# Reading the interface between a minibinder and a ferredoxin

The surface this binder covers lies on a ferredoxin from Alphaproteobacteria. It is built mostly from helices, whose leucine, phenylalanine and methionine side chains form a hydrophobic patch bordered by polar residues and a short loop.

Target sequence: MQHISPDMKSCIEACLACYSECLSTATGHCLQLGGKHVEPAHFKLMMACVEICRTSAHFMLIGTEHHKHTCRECAEICRQCAADCERIGDMESCVEACRRCAESCEQMAA

The binder is a helical miniprotein of 66 residues.

Starting sequence: SWELTPEMRRLWEDVYRAGGPEFAAYVFAYYAEVNFGDDPESREARREFLAALRRFIERKQAESAS

All structures and outcomes here are computed rather than measured, with effects on binding judged from the modelled interface.

At the start, the binder's first helix rests Leu11 on target Leu31, and its second helix supplies most of the remaining contact. Phe23 sits against target Pro40, Phe43 and Lys44, Tyr26 against target Phe43 and Met47, and Val27 between target Leu31 and Phe43. Tyr30 lies on target Met47 and hydrogen-bonds to target Glu51, while Tyr31 meets target Leu31 and Val34 meets target Leu23.

Each candidate is made from the current lead, the best design so far, and compared with it. Residues belong to the binder unless identified as the target's.

## The second helix and the patch around target Phe43

What happens when the starting design takes p.Phe23Tyr and p.Val27Pro? Predicted affinity decreases sharply, and the candidate is set aside. No reliable bound arrangement emerges, so the explanation must be inferred from the old contacts. Tyrosine adds only a hydroxyl to the ring beside target Pro40. Proline lacks the backbone NH that a helix needs and may distort the segment facing target Leu31 and Phe43.

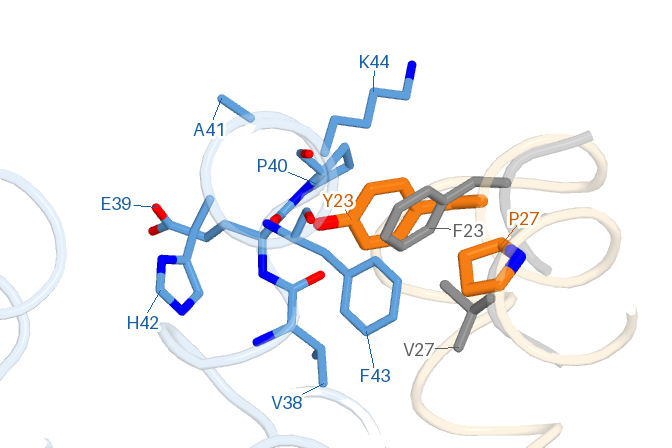
Mutations p.Phe23Tyr and p.Val27Pro are overlaid on the lead's pose near target Pro40, Phe43 and Lys44, with old side chains gray, new ones orange and target residues blue. Each close-up shows one of several predicted models, with close polar atoms joined by dashes; the text counts only contacts that most of the models share.

How does p.Phe23Val fare alongside p.Val34Trp? The pair brings a large predicted loss and is dropped. The binder cannot be placed with confidence. Valine may be too short to cover target Pro40 and Phe43 as the ring did, while tryptophan may crowd the spot where Val34 met target Leu23.

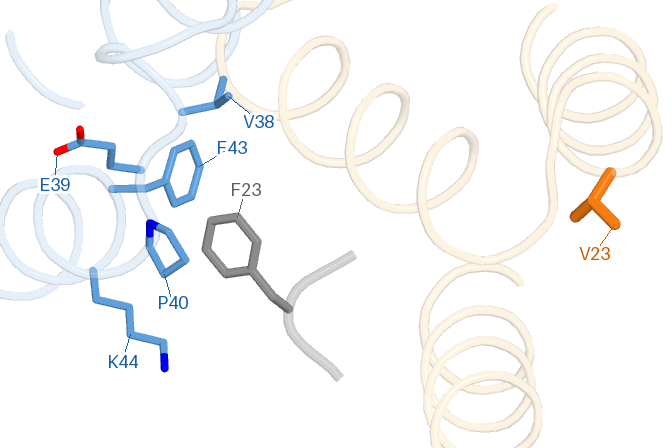
Mutation p.Phe23Val is laid onto the lead's pose beside target Pro40, Phe43 and Lys44.

What about p.Asp14Arg with p.Phe23His? Predicted binding is stronger, and this candidate becomes the current lead. His23 keeps a ring against target Pro40 and Phe43, gives up target Lys44, and hydrogen-bonds to the backbone of target Val38, which a phenylalanine side chain cannot do. Where Asp14 had no lasting contact, Arg14 hydrogen-bonds to the backbone of target Leu31 and Gln32 and rests on target Gly34.

Elsewhere, Ala18 gains contact with target Val38, and Val27 loses target Leu31. Pairing with exposed backbone plausibly helps, although neither mutation can be credited alone.

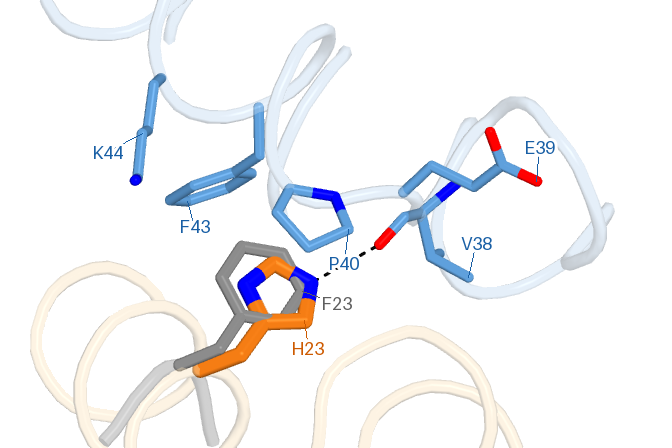
Mutation p.Phe23His is shown with target Val38, Pro40, Phe43 and Lys44.

## Around target Leu31 and Phe43

Where do p.Phe28Trp and p.Tyr31Met take the new lead? The modelled interface deteriorates badly, so neither is kept. Both original rings lay against target Leu31, and the candidate has no dependable binding mode. A bulkier ring at one position and a flexible chain at the other may spoil the fit around that leucine.

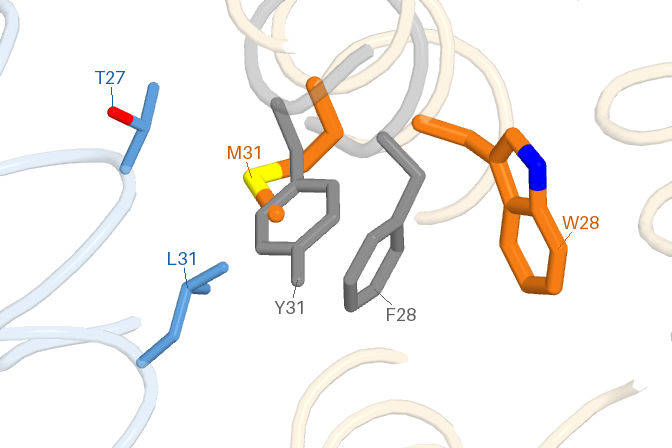
Mutations p.Phe28Trp and p.Tyr31Met appear beside target Thr27 and Leu31.

What follows from p.Leu11Phe with p.Gly19Asn? Predicted binding is much weaker, and the lead stands. Leu11 sat on target Leu31, while Gly19, in a loop, only grazed target Pro40. The new contacts are uncertain, but a rigid ring may fit poorly at position 11, and the turn between the helices may need glycine's backbone freedom.

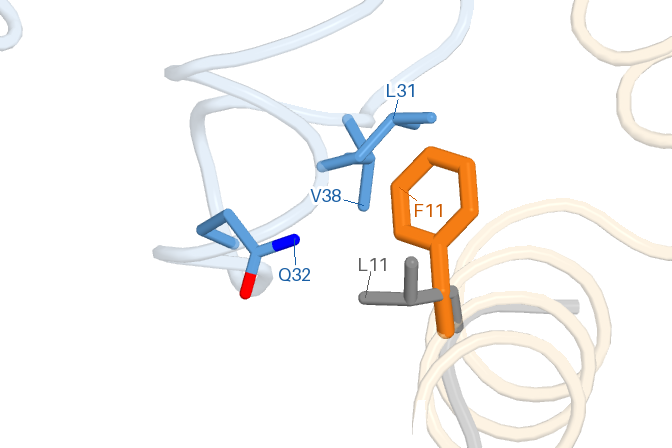
Mutation p.Leu11Phe is superimposed on the lead's pose near target Leu31, Gln32 and Val38.

How does the interface respond to two arginines, p.Leu11Arg and p.Tyr26Arg? Predicted affinity increases, and both are carried forward in the current lead. Arg11 lies against target Leu31 as leucine did, and Arg26 retains the contact with target Phe43 but not target Met47. Tyr30 also loses a contact with target Leu23.

Arginine can lay its hydrocarbon stem on a nonpolar surface while keeping its charge in water, which may be why it fits here. The contacts themselves do not explain the gain.

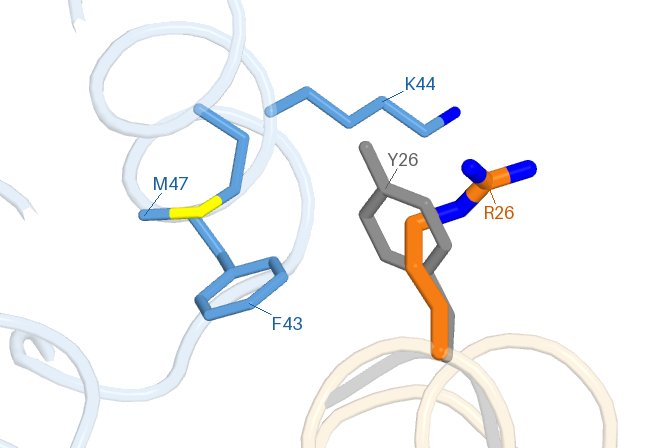
Mutation p.Tyr26Arg is shown against target Phe43, Lys44 and Met47.

What is the effect of p.Arg11Ala with p.Val27Glu? The pair is expected to reduce affinity greatly and is discarded. With no trustworthy complex to inspect, there are two plausible causes. Alanine removes the long stem that reached target Leu31, and glutamate puts a charge where valine met target Phe43. Burying a carboxylate without a partner is usually costly.

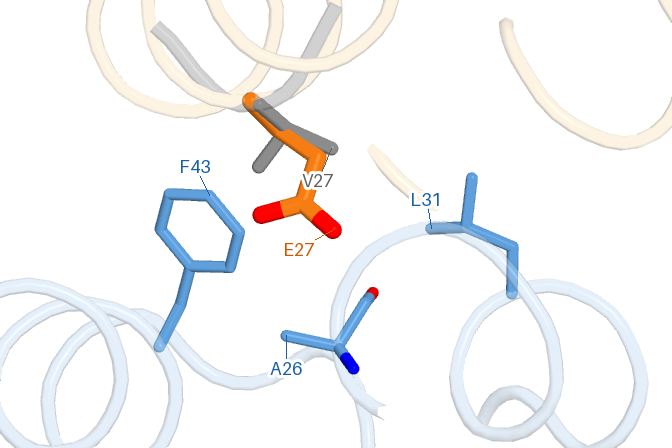
Mutation p.Val27Glu is placed on the lead's pose among target Ala26, Leu31 and Phe43.

## The target's loop and the neighbouring helix

What do p.Arg14Leu and p.His23Ile do together? They cause a steep predicted loss, leaving the lead unchanged. In that lead, Arg14 now only brushes the target around its Gly34, whereas His23 still bonds to the backbone of target Val38. The candidate's placement is unresolved, but isoleucine offers neither a flat ring nor a hydrogen-bonding side chain, which may matter.

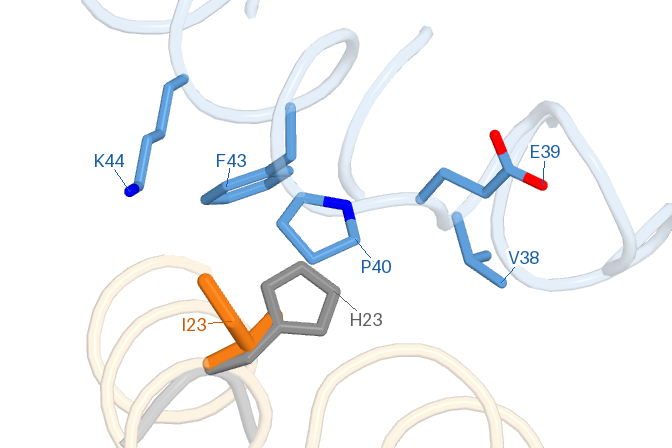
Mutation p.His23Ile is overlaid on the lead's pose by target Val38, Pro40 and Phe43.

How does a polar pair, p.Arg11Thr and p.His23Lys, compare with the lead? Its predicted affinity is far lower, and it goes no further. No convincing pose is found. Threonine may fall short of target Leu31, and lysine, although able to donate hydrogen bonds, lacks the compact ring that histidine sets against target Pro40 and Phe43.

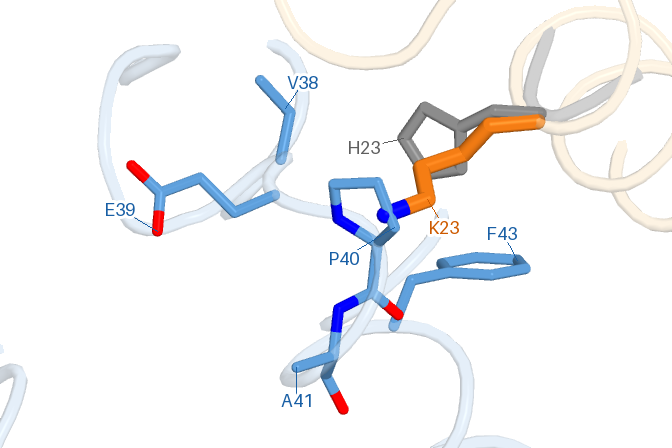
Mutation p.His23Lys is drawn on the lead's pose with target Val38, Pro40 and Phe43.

What if p.Arg26Lys accompanies p.Val27Ala? The modelled interface deteriorates severely, and the lead is retained. Both mutations look mild, yet both trim side chains that touched target Phe43. Thinner cover over that ring could explain why the binder no longer has a well-defined position.

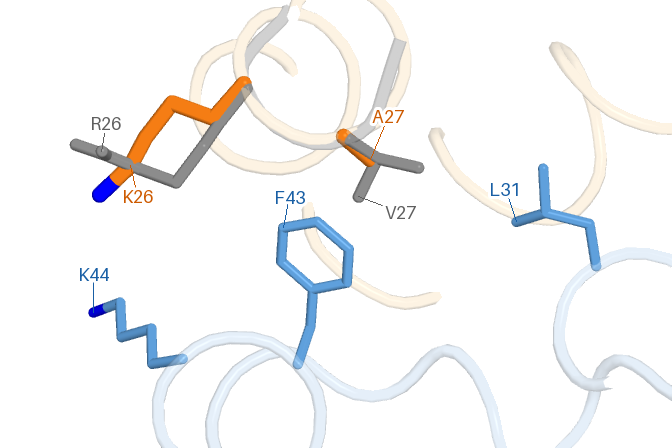
Mutations p.Arg26Lys and p.Val27Ala are laid onto the lead's pose near target Leu31, Phe43 and Lys44.

What comes of pairing p.Arg14Leu with p.His23Tyr? Predicted binding is far weaker, so the lead keeps its arginine and histidine. The bound geometry is uncertain. Tyrosine is longer than histidine and may sit less comfortably by target Val38 and Pro40, while leucine brings a nonpolar side chain close to exposed target backbone.

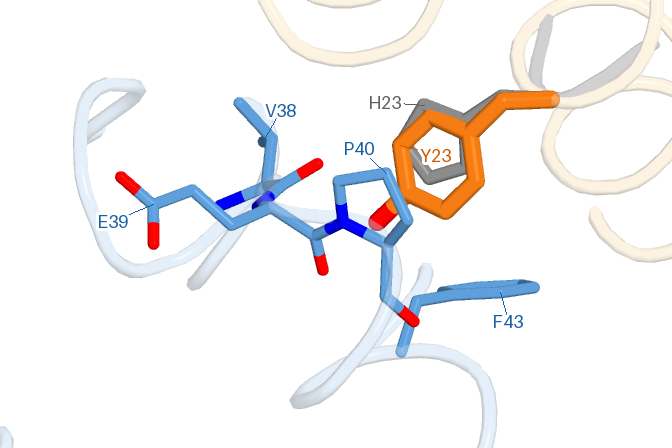
Mutation p.His23Tyr is superimposed on the lead's pose beside target Val38, Pro40 and Phe43.

## From target Glu51 across to Leu31

How do p.Tyr30Lys and p.Glu33Gln affect binding? They are expected to reduce affinity substantially and are not adopted. Tyr30 covered target Phe43 and Met47 and hydrogen-bonded to target Glu51, while Glu33 only skimmed target Arg54. Lysine could in principle pair with the target's glutamate, but no reliable pose supports this, and losing the ring is the likelier problem.

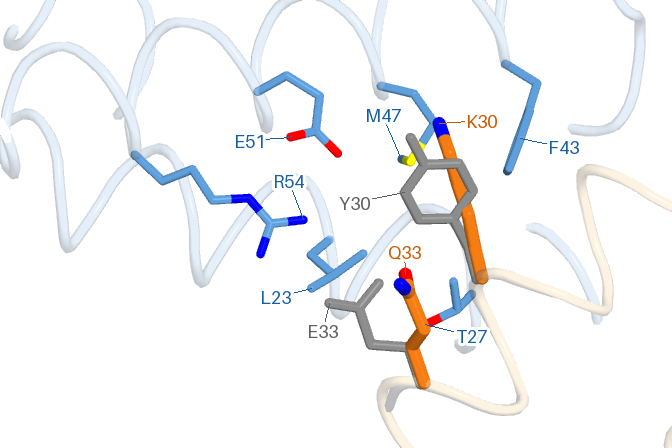
Mutations p.Tyr30Lys and p.Glu33Gln are set on the lead's pose near target Met47, Glu51 and Arg54.

And p.Ala18Leu with p.Tyr31Pro? The result is a large predicted loss, and the lead holds. The complex is too uncertain to read. Proline removes the ring that lay on target Leu31 and probably disturbs the second helix, while leucine may overfill the space where Ala18 met target Val38.

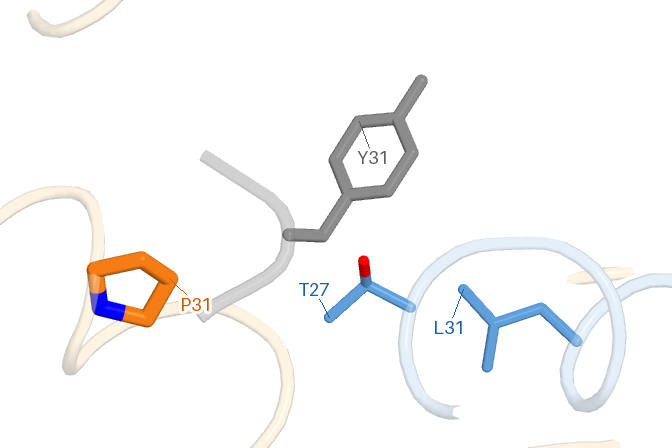
Mutation p.Tyr31Pro is overlaid on the lead's pose next to target Thr27 and Leu31.

What changes with p.Arg26Gln and p.Tyr30Phe? Predicted affinity decreases markedly, and both are left behind. Here the new contacts can be read: Gln26 still touches target Phe43, and Phe30 still covers target Phe43 and Met47. The hydrogen bond to target Glu51, however, disappears with the tyrosine hydroxyl. This suggests that the bond is valuable, although the mutation at position 26 may share responsibility.

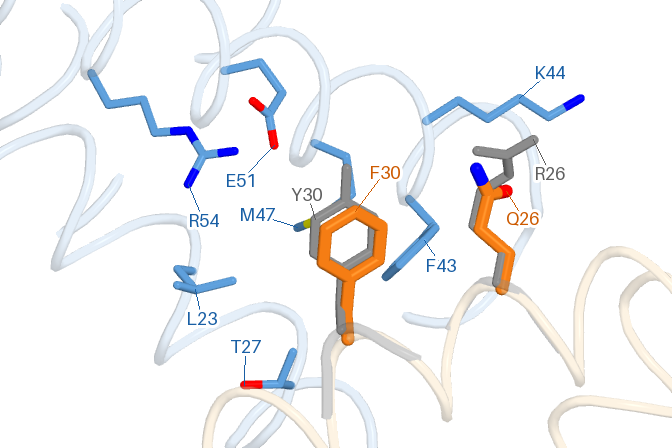
Mutations p.Arg26Gln and p.Tyr30Phe are shown with target Phe43, Met47 and Glu51.

Where does a candidate with p.Arg11Ala and p.Glu33Val stand? Its predicted binding is much weaker than that of the lead, which stays. It has no credible docked arrangement. Because Glu33 made only glancing contact with target Arg54, suspicion falls on the loss of Arg11's reach to target Leu31, though alanine is never tested there alone.

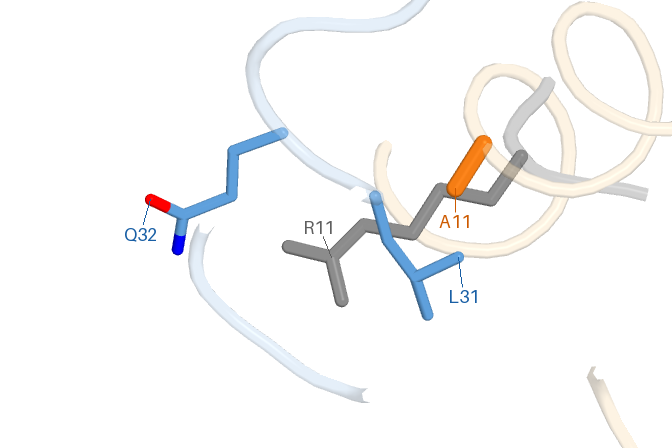
Mutation p.Arg11Ala appears beside target Leu31 and Gln32.

## Along the binder's two contact helices

What happens when p.His23Tyr comes with p.Val34Gln? The modelled interface deteriorates greatly, and the candidate is dropped. Tyr23 preserves the hydrogen bond to the backbone of target Val38 and the contacts with target Pro40 and Phe43. Gln34 keeps target Leu23 but loses target Thr27, which valine touches in the lead.

Between these positions, Arg26 comes away from target Phe43, and Tyr30 loses its bond to target Glu51. Either larger side chain may have shifted the helix, so preserving local contacts is no guarantee for the rest of an interface.

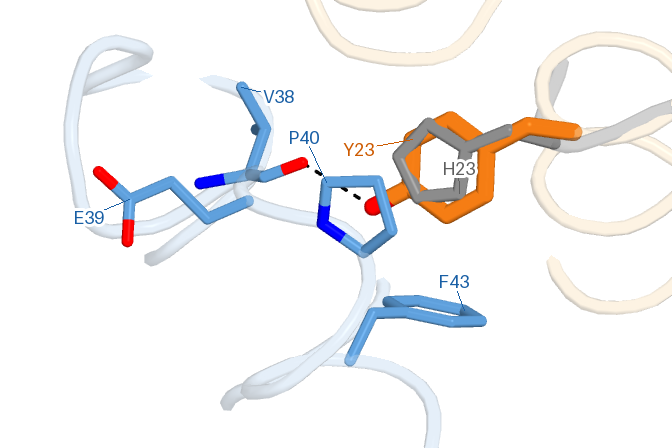
Mutation p.His23Tyr is shown among target Val38, Pro40 and Phe43.

How do p.His23Phe and p.Val27Pro play out? Predicted affinity decreases steeply, and the lead remains in place. No clear binding mode emerges. Phenylalanine cannot make histidine's bond to target Val38, but the starting design accommodated it, so a proline within the helix facing target Phe43 seems the more disruptive change.

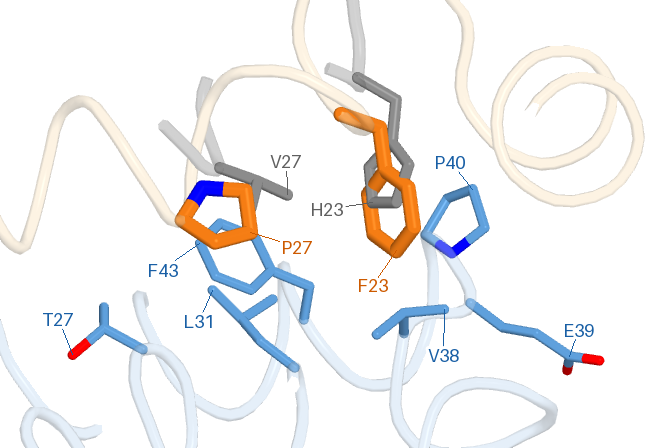
Mutations p.His23Phe and p.Val27Pro are laid onto the lead's pose near target Leu31, Val38 and Phe43.

What results from p.Tyr30Ala with p.Glu33Gln? There is a heavy predicted loss, and neither is retained. The binder's position is again in doubt. A methyl group cannot replace a ring over target Phe43 and Met47 or reach target Glu51. That probably outweighs altering the faint contact with target Arg54, although Gln33 is never tested separately.

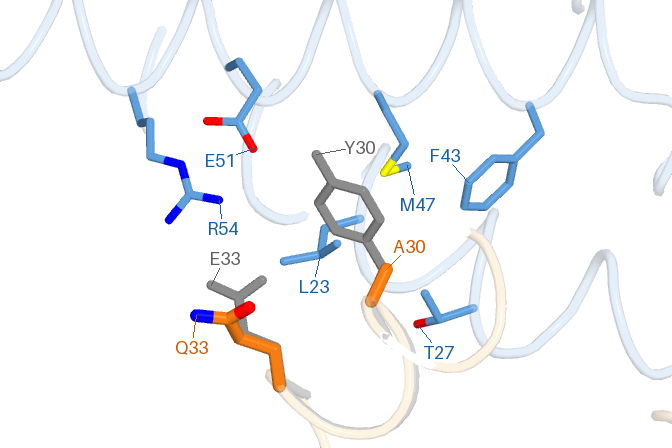
Mutations p.Tyr30Ala and p.Glu33Gln are placed on the lead's pose by target Phe43, Met47, Glu51 and Arg54.

What do p.Arg14Asp and p.Ser64Glu bring? They are expected to enhance affinity, and this candidate becomes the current lead. Position 14 returns to its starting aspartate, which now rests on target Gly34, where arginine made only light contact. Position 64, in the third helix, has no persistent target contact as either serine or glutamate. Both mutations make the binder more negative, but the contacts do not establish why the pair helps.

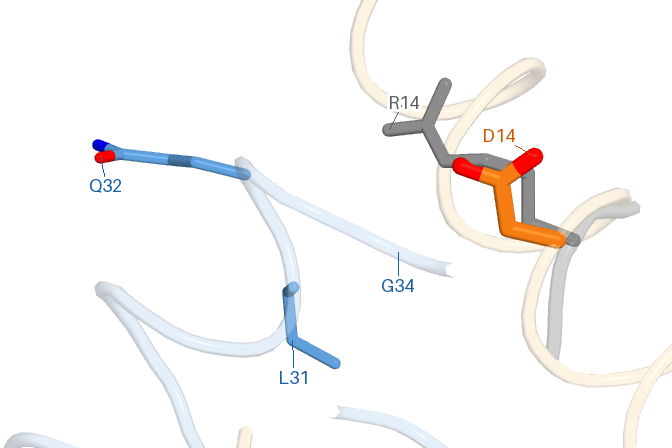
Mutation p.Arg14Asp is shown near target Leu31, Gln32 and Gly34.

## The whole interface

That candidate is the best of the series, with far stronger predicted binding than the start and a confidently modelled interface. It differs from the start by p.Leu11Arg, p.Phe23His, p.Tyr26Arg and p.Ser64Glu.

Final sequence: SWELTPEMRRRWEDVYRAGGPEHAARVFAYYAEVNFGDDPESREARREFLAALRRFIERKQAEEAS

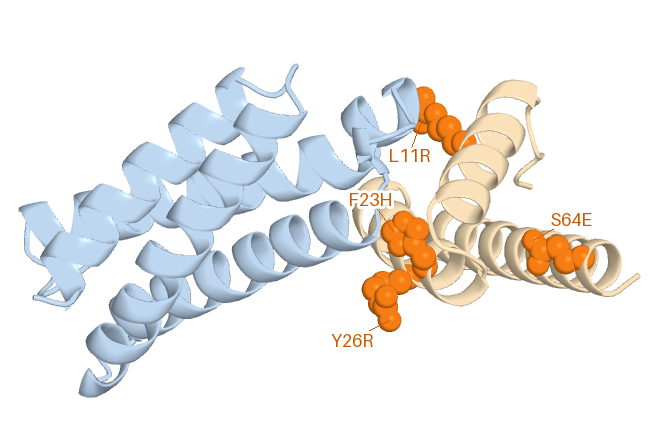
The final complex shows the target in pale blue and the binder in pale orange, with side chains that differ from the start as orange spheres.

The predictions favor a binder that covers target Phe43 and Leu31 well. Against the phenylalanine, they favor a compact polar ring in His23, a long side chain in Arg26, a small branched hydrophobe in Val27 and a hydroxyl-bearing ring in Tyr30. Arg26 is accommodated despite lying near the like charge of target Lys44. Against the leucine, they favor the long Arg11 and the aromatic Phe28 and Tyr31.

At the edges, the favored design hydrogen-bonds through Tyr30 to target Glu51, through His23 to the backbone of target Val38, and through Arg10 to the backbone of target Gln32. Modest side chains complete the fit: Val15 and Ala18 on target Val38, Asp14 on target Gly34, and Val34 on target Leu23.

Since the mutations come in pairs, each preference at a single position is an inference. With that limit, the predictions favor keeping histidine at 23 and tyrosine at 30, and avoiding proline in the second helix, short side chains at 11, charge or lost bulk at 27, and added bulk at 18 and 34.